Side-chain swaps in a minibinder against a putative pre-16S rRNA nuclease

The binder covers a target surface made of a loop running into a short strand, together with the neighboring helices. Hydrophobic side chains lie toward the middle of this surface and charged ones around its rim. The target is a putative pre-16S rRNA nuclease from Dehalococcoidia, possibly a single domain of it, and the binder has 72 residues in two helices joined by a loop. All structures and binding effects described here are computed, not measured.

Target sequence: MALDVGDSRIGVALSDPLEMLASPLTIIKRLNEASDLQSVANLVNEHKAGKLLVGLPLSLSGETGMQAEKVKAFASRLQAALSIPLEMVDERFSTVTAREYMSETGRKKDRFKKDDAIAAAVILQSYLDEASSRQAKMS

Starting binder: MSRREKRRFYRRMGERLKRRLRRNADRFFGQQLEAGEGTAEELNETKEEFLRMMYRRLDRRMQRELEAALAQ

At the outset, the binder's first helix follows target residues Asp16 to Ile27, with binder Phe28 lying across the strand. The second helix spans target Tyr101, Ile118 and Gln125 and presents arginines to target Asp129. Each design below is made from, and compared with, the best so far, called the working design.

As a result of E49V and R60Y, both in the second helix, predicted affinity holds. Val49 touches target Glu104, whereas position 60 makes no lasting contact with either side chain. Binder Arg52 and Arg56 gain salt bridges, while binder Arg61 loses its hydrogen bond to target Ser132. The changes may offset one another, and neither swap is kept.

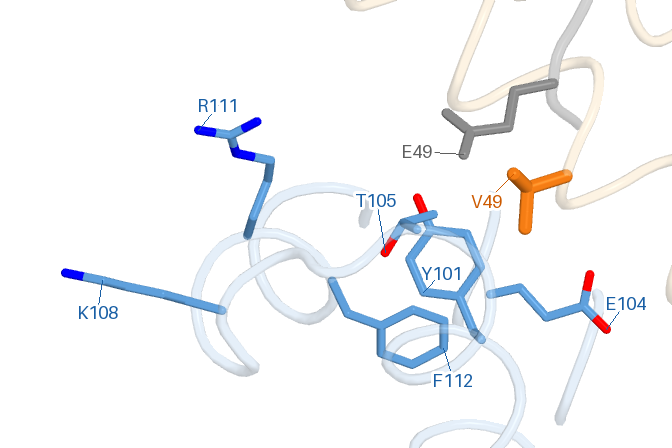
E49V near target Glu104, with the old side chain in gray, the new one in orange and target residues in blue. Each close-up shows one of several predicted models, with close polar atoms joined by dashes; the discussion ignores those that don't recur across predictions.

On this prediction, R20E with R61M would make binding weaker. In the first helix, position 20 shifts from target Asp16 to target Leu21. In the second, Met61 still rests on target Met20 but lacks arginine's salt bridge to Asp129 and hydrogen bonds to Ser132 and the Met20 backbone. That loss is a plausible cause, although Glu20 also puts negative charge near Asp16. Both swaps are dropped.

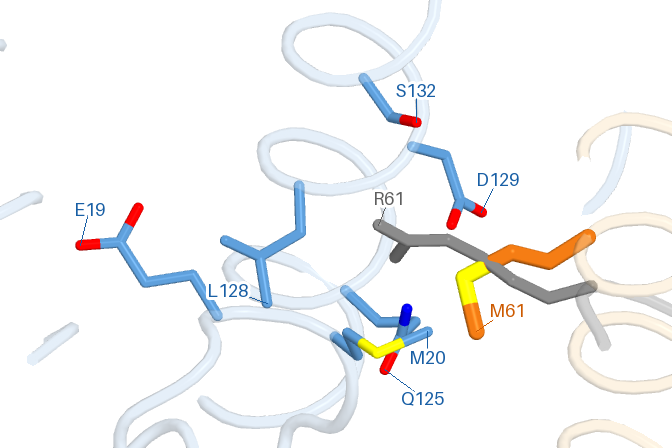
R61M beside target Met20, Asp129 and Ser132.

F28Y, in the first helix, is expected to strengthen the complex. The ring still lies against target Pro24, Thr26, Ile27 and Ala117, and the tyrosine now hydrogen-bonds to target Asp115. Its hydroxyl probably adds a polar anchor at little cost in packing. The second helix also gains contact with target Phe112, though it gives up some hydrogen bonding. Tyr28 enters the working design.

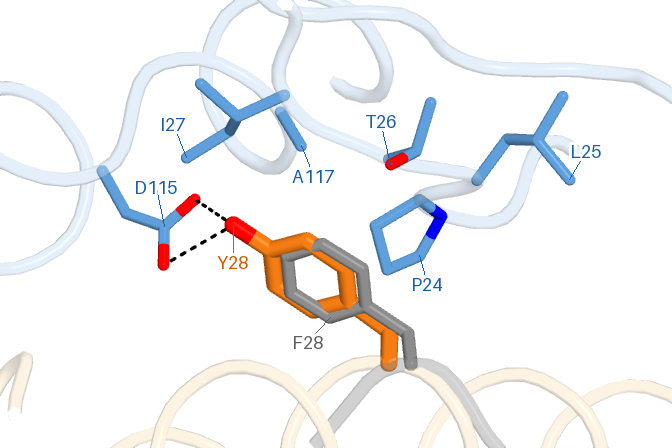
F28Y among target Pro24, Thr26, Ile27, Asp115 and Ala117.

Against the working design, E49R with R57M is predicted to give an essentially unchanged binder. Position 49 touches target Phe112 with either charge. Met57 trades arginine's salt bridges to target Glu100 and Asp129 for packing on Thr97 and Gln125, which may be an even exchange. The pair is not carried forward.

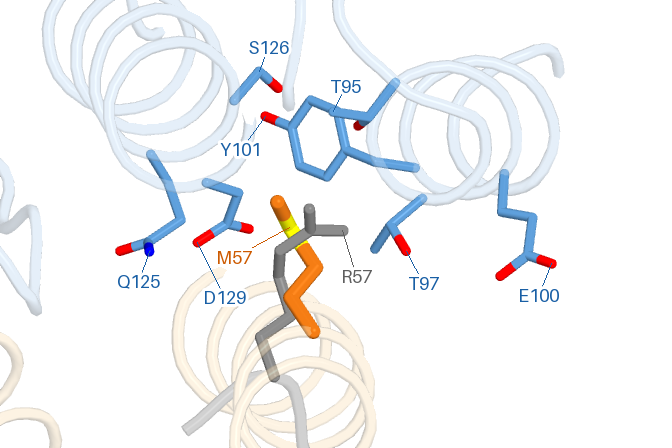
R57M among target Thr97, Glu100, Gln125 and Asp129.

Checked in silico, R60Y alone looks like a wash. Neither arginine nor tyrosine engages the target consistently here, so the ring apparently finds no surface to use. Arg60 stays.

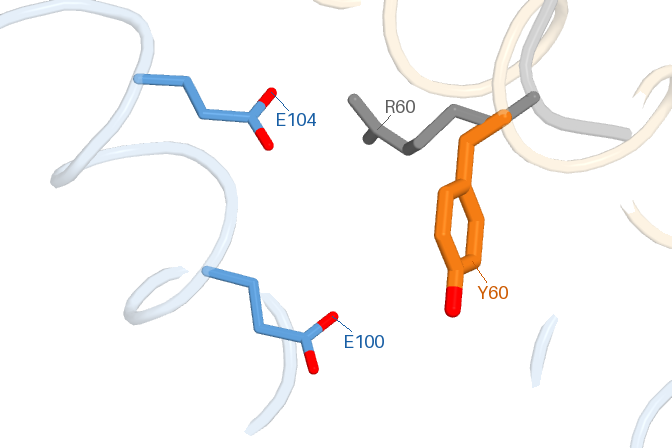
R60Y with target Glu100 and Glu104.

Together, R20L, R57M and M62R seem to enhance predicted affinity. Leu20 leaves target Asp16 and Pro17 for target Leu21, a natural hydrophobic pairing. Met57 replaces the salt bridges at its position with packing against target Thr97, Tyr101 and Gln125, and binder Arg61 regains its bridge to Asp129. Arg62 only grazes target Met20, on which methionine had rested. No single swap can be credited, particularly as R57M was part of a neutral pair earlier. All three join the working design.

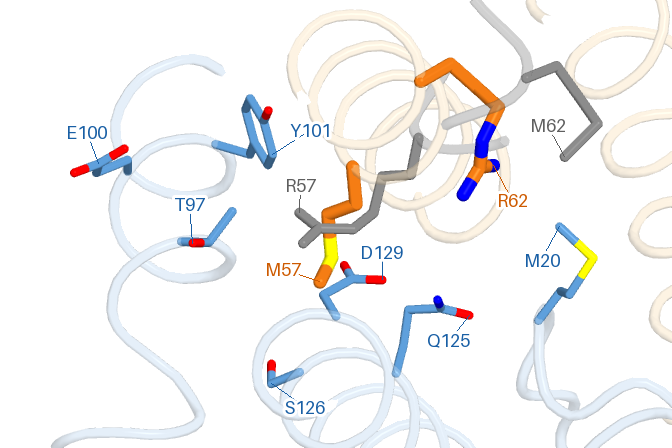
R57M and M62R with target Met20, Thr97, Tyr101 and Gln125.

With L21H and E37D, predicted affinity decreases sharply. In the first helix, His21 keeps contact with target Leu21 and hydrogen-bonds to target Ser23, but binder Asn24 loses its own bond to that serine, and binder Leu20 loses its packing. In the loop, the shorter Asp37 forms neither of glutamate's salt bridges to target Arg9 and Lys29. A polar ring in a hydrophobic cluster and the lost bridges are both possible causes. Neither swap is retained.

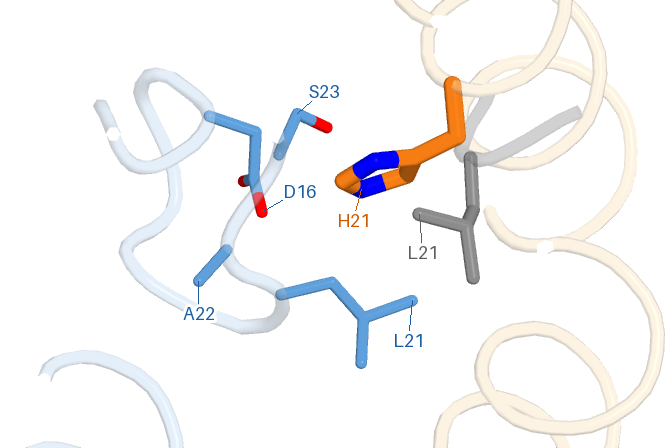
L21H beside target Leu21 and Ser23.

Modelling suggests that Y28S, M53E and M57V would make binding much weaker. No reliable bound arrangement emerges, so the new contacts are unknown. Serine removes the ring that covered the strand and reached target Asp115. Glutamate puts a charge where Met53 met target Tyr101, Met102, Phe112 and Val122, and valine shortens the reach of position 57. Any of these could contribute, and the set is discarded.

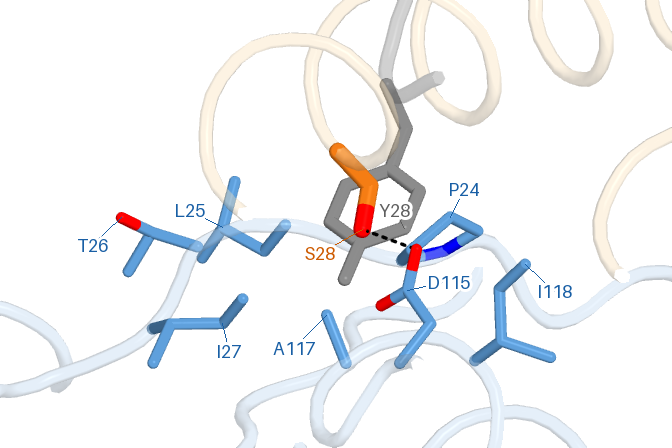
Y28S with target Pro24, Thr26, Asp115 and Ala117.

L58F, in the second helix, is expected to weaken the complex greatly. Leucine touches target Leu21, and phenylalanine reaches target Met20 as well, while binder Leu20 loses its hold on target Leu21. The ring may crowd this cluster, but the contacts, several of them gains, do not explain so large a drop. Leu58 stays.

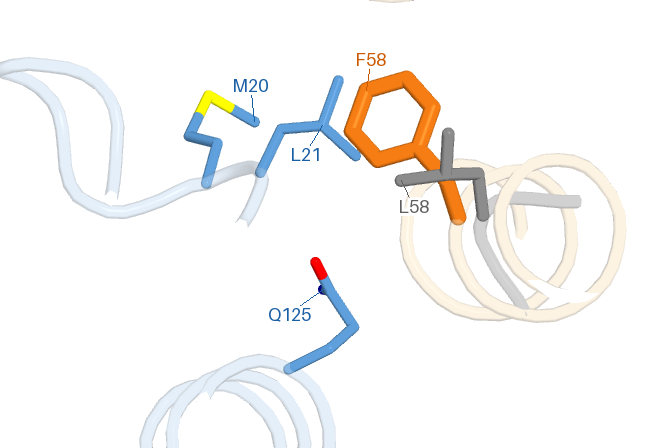
L58F against target Met20 and Leu21.

Relative to the working design, R56A is predicted to leave the binder about as good. Alanine keeps contact with target Tyr101 and gives up the salt bridge to Glu104. That bridge probably adds little, as is common where water competes for the charges. The swap is not adopted.

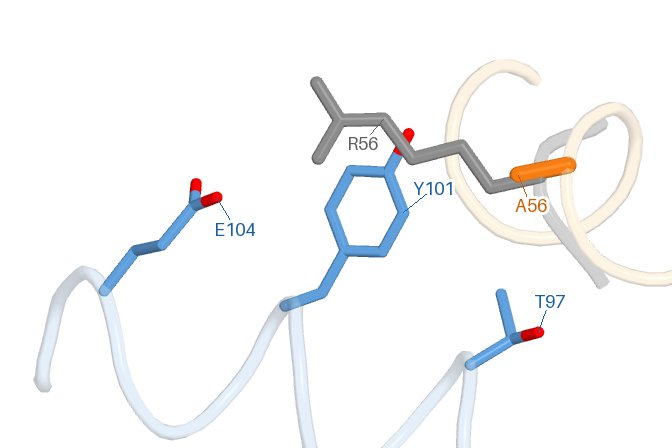
R56A near target Tyr101 and Glu104.

In silico, E45D appears to be neither an upgrade nor a downgrade. Glu45, early in the second helix, forms a salt bridge with target Arg111, which the shorter aspartate scarcely reaches. This ion pair also seems dispensable, and the working design is unchanged.

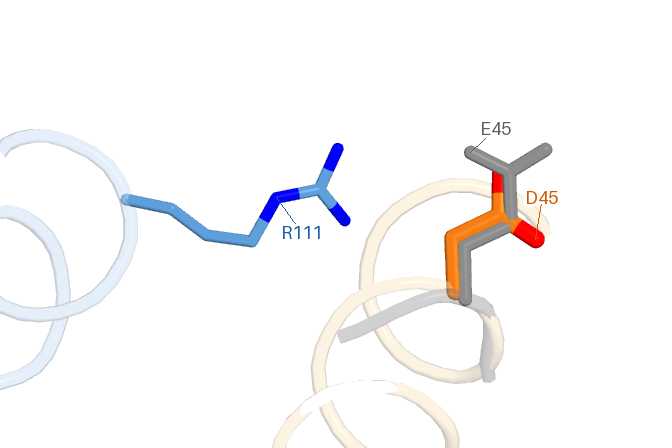
E45D beside target Arg111.

N24K with M53T seems to raise the modelled affinity. Lys24 stays against target Ser23 without asparagine's hydrogen bond. Thr53 retains only Tyr101 among methionine's target partners, yet binder Phe50 and Met54 now reach Val122, and binder Met57 reaches Ser126. A smaller residue at 53 may let the second helix settle differently, though the two swaps are not tested separately. Both enter the working design.

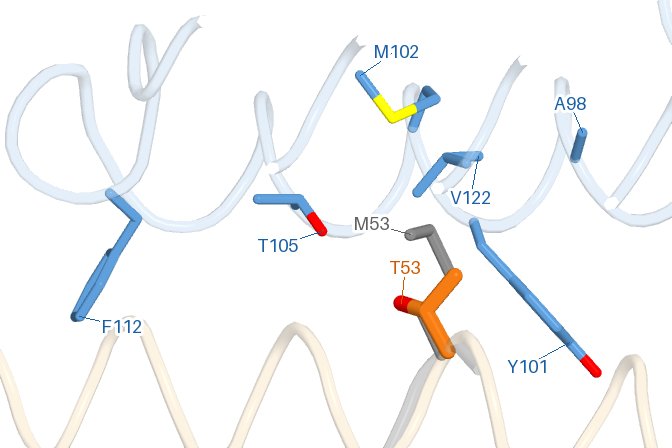
M53T among target Tyr101, Met102, Phe112 and Val122.

Following E49R alone, computed affinity holds. Glu49 sits between target Lys108, which attracts it, and target Glu104, which repels it, whereas arginine lies against Tyr101. Losing a favorable and an unfavorable pairing together may cancel out. Glu49 remains.

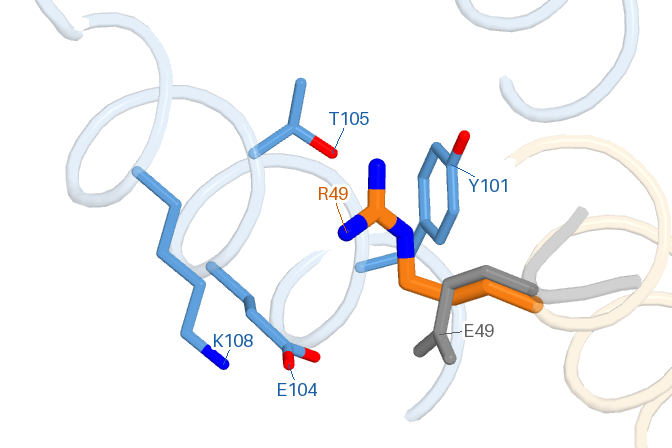
E49R near target Tyr101, Glu104 and Lys108.

By this prediction, E45F with R60M would make binding no different. Phe45 leans on target Arg111, where glutamate had only brushed Phe112. Met60 loses the hydrogen bond that Arg60 now makes to target Thr97 and hardly touches that residue. Extra hydrophobic surface at these edge positions brings no apparent return, and neither swap is kept.

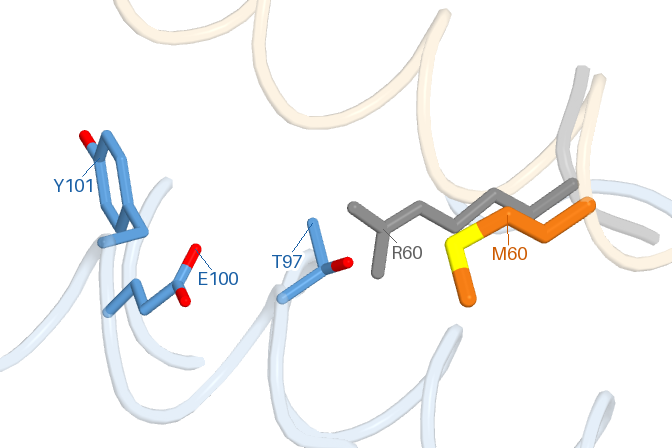
R60M near target Thr97, Glu100 and Tyr101.

E37S is expected to leave the complex essentially unchanged. Serine loses the loop's salt bridge to target Arg9 and makes no lasting contact in its place. This tolerance points to His21 as the likelier cause of the drop seen with L21H and E37D, although the working design has changed since then. Glu37 stays.

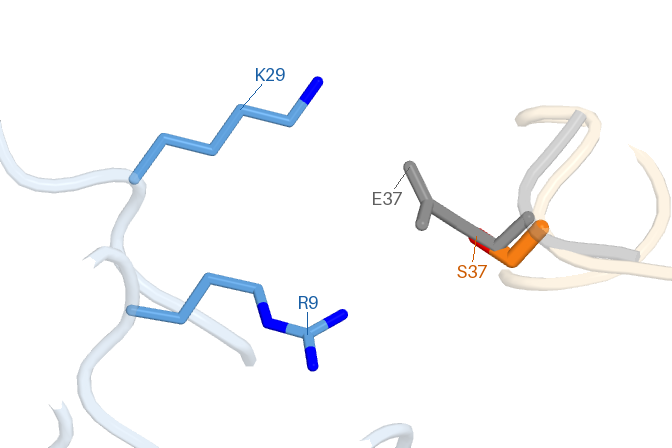
E37S with target Arg9 and Lys29.

Compared with the working design, R52G is predicted to yield neither a better nor a poorer binder. Position 52 has no persistent target contact before or after the swap, so there is apparently little to lose at the interface. Arg52 is retained.

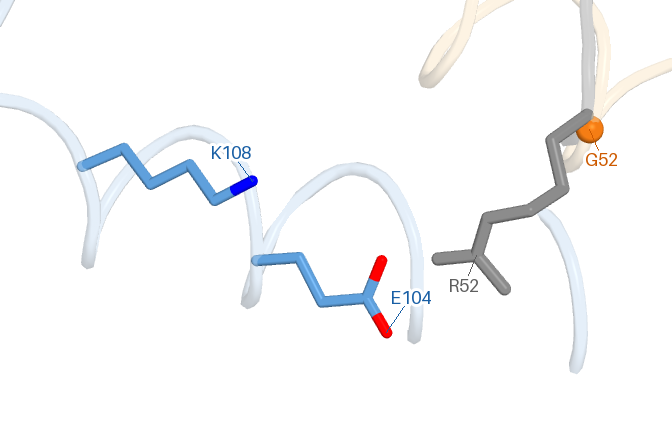
R52G near target Glu104 and Lys108.

Checked computationally, F50G looks like an upgrade. Phe50 lies against target Pro24, Ile118, Ala121 and Val122, while glycine only skims Tyr101 and Ile118. Elsewhere, binder Tyr28 gains contact with target Ile27, and binder Phe29 and Thr46 meet target Asp115, although some contacts farther along the second helix are lost. Removing the ring may let the binder sit closer around Asp115. That reading is tentative, since lost packing and a glycine within a helix are usually costly. Gly50 joins the working design.

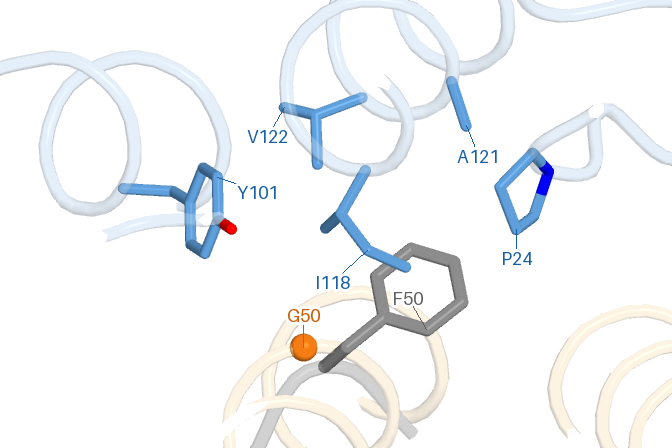
F50G among target Pro24, Ile118, Ala121 and Val122.

T46D, in the second helix, seems to diminish predicted affinity severely. The model cannot place this variant with confidence, so its contacts are unknown. Thr46 rests against target Asp115, and an aspartate there would probably repel that carboxylate and disturb its hydrogen bond with binder Tyr28. The swap is dropped.

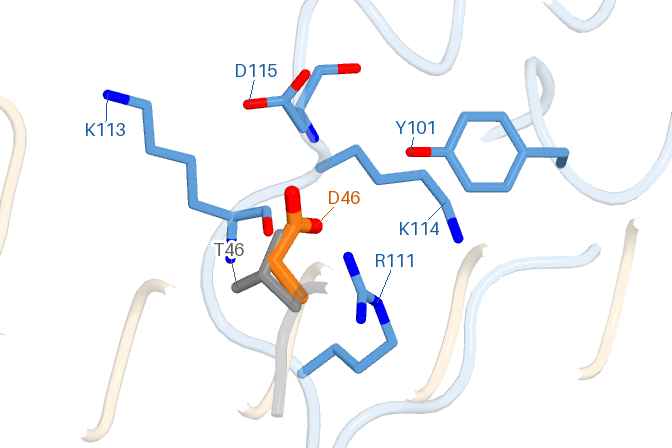
T46D, laid onto the earlier design's pose, near target Lys113, Lys114 and Asp115.

The best design overall carries R20L, N24K, F28Y, F50G, M53T, R57M and M62R. It is predicted to bind far better than the starting binder, and its interface is modelled with confidence.

Final binder: MSRREKRRFYRRMGERLKRLLRRKADRYFGQQLEAGEGTAEELNETKEEGLRTMYRMLDRRRQRELEAALAQ

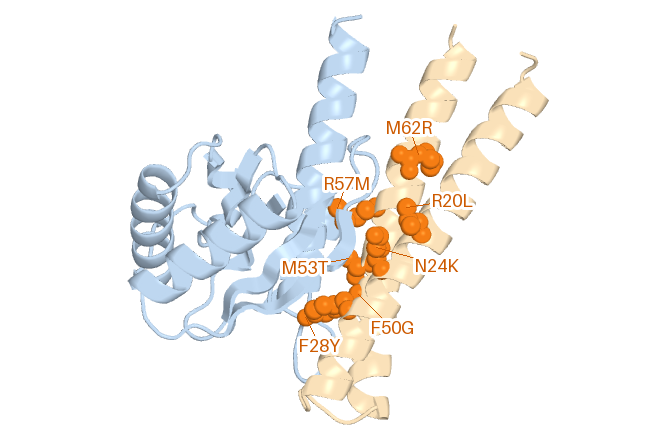
The final complex, with the target in pale blue, the binder in pale orange and side chains that differ from the start as orange spheres.

Against this target, the predictions favor a tyrosine at binder position 28, with its ring on the Pro24 to Ile27 strand and its hydroxyl on target Asp115, flanked by binder Phe29 and an uncharged Thr46. Around target Met20 and Leu21 they favor aliphatic side chains, supplied by binder Met13, Leu17, Leu20, Leu21 and Leu58. Along the target's helices, they favor small residues at binder positions 50 and 53, methionines at 54 and 57 packing around Gln125, and Arg61 paired with target Asp129 and Ser132. The support for positions 20, 21, 53, 57 and 61 comes from combined swaps, and position 54 is never varied.

The predictions argue against an acid at binder position 46 and an aromatic ring at 58, and less directly against histidine at 21, glutamate at 53 or loss of the ring at 28. Binder positions 37, 45, 49, 52, 56 and 60 tolerate the swaps tried, which suggests that close fit and well-placed polar anchors matter more here than salt bridges around the rim.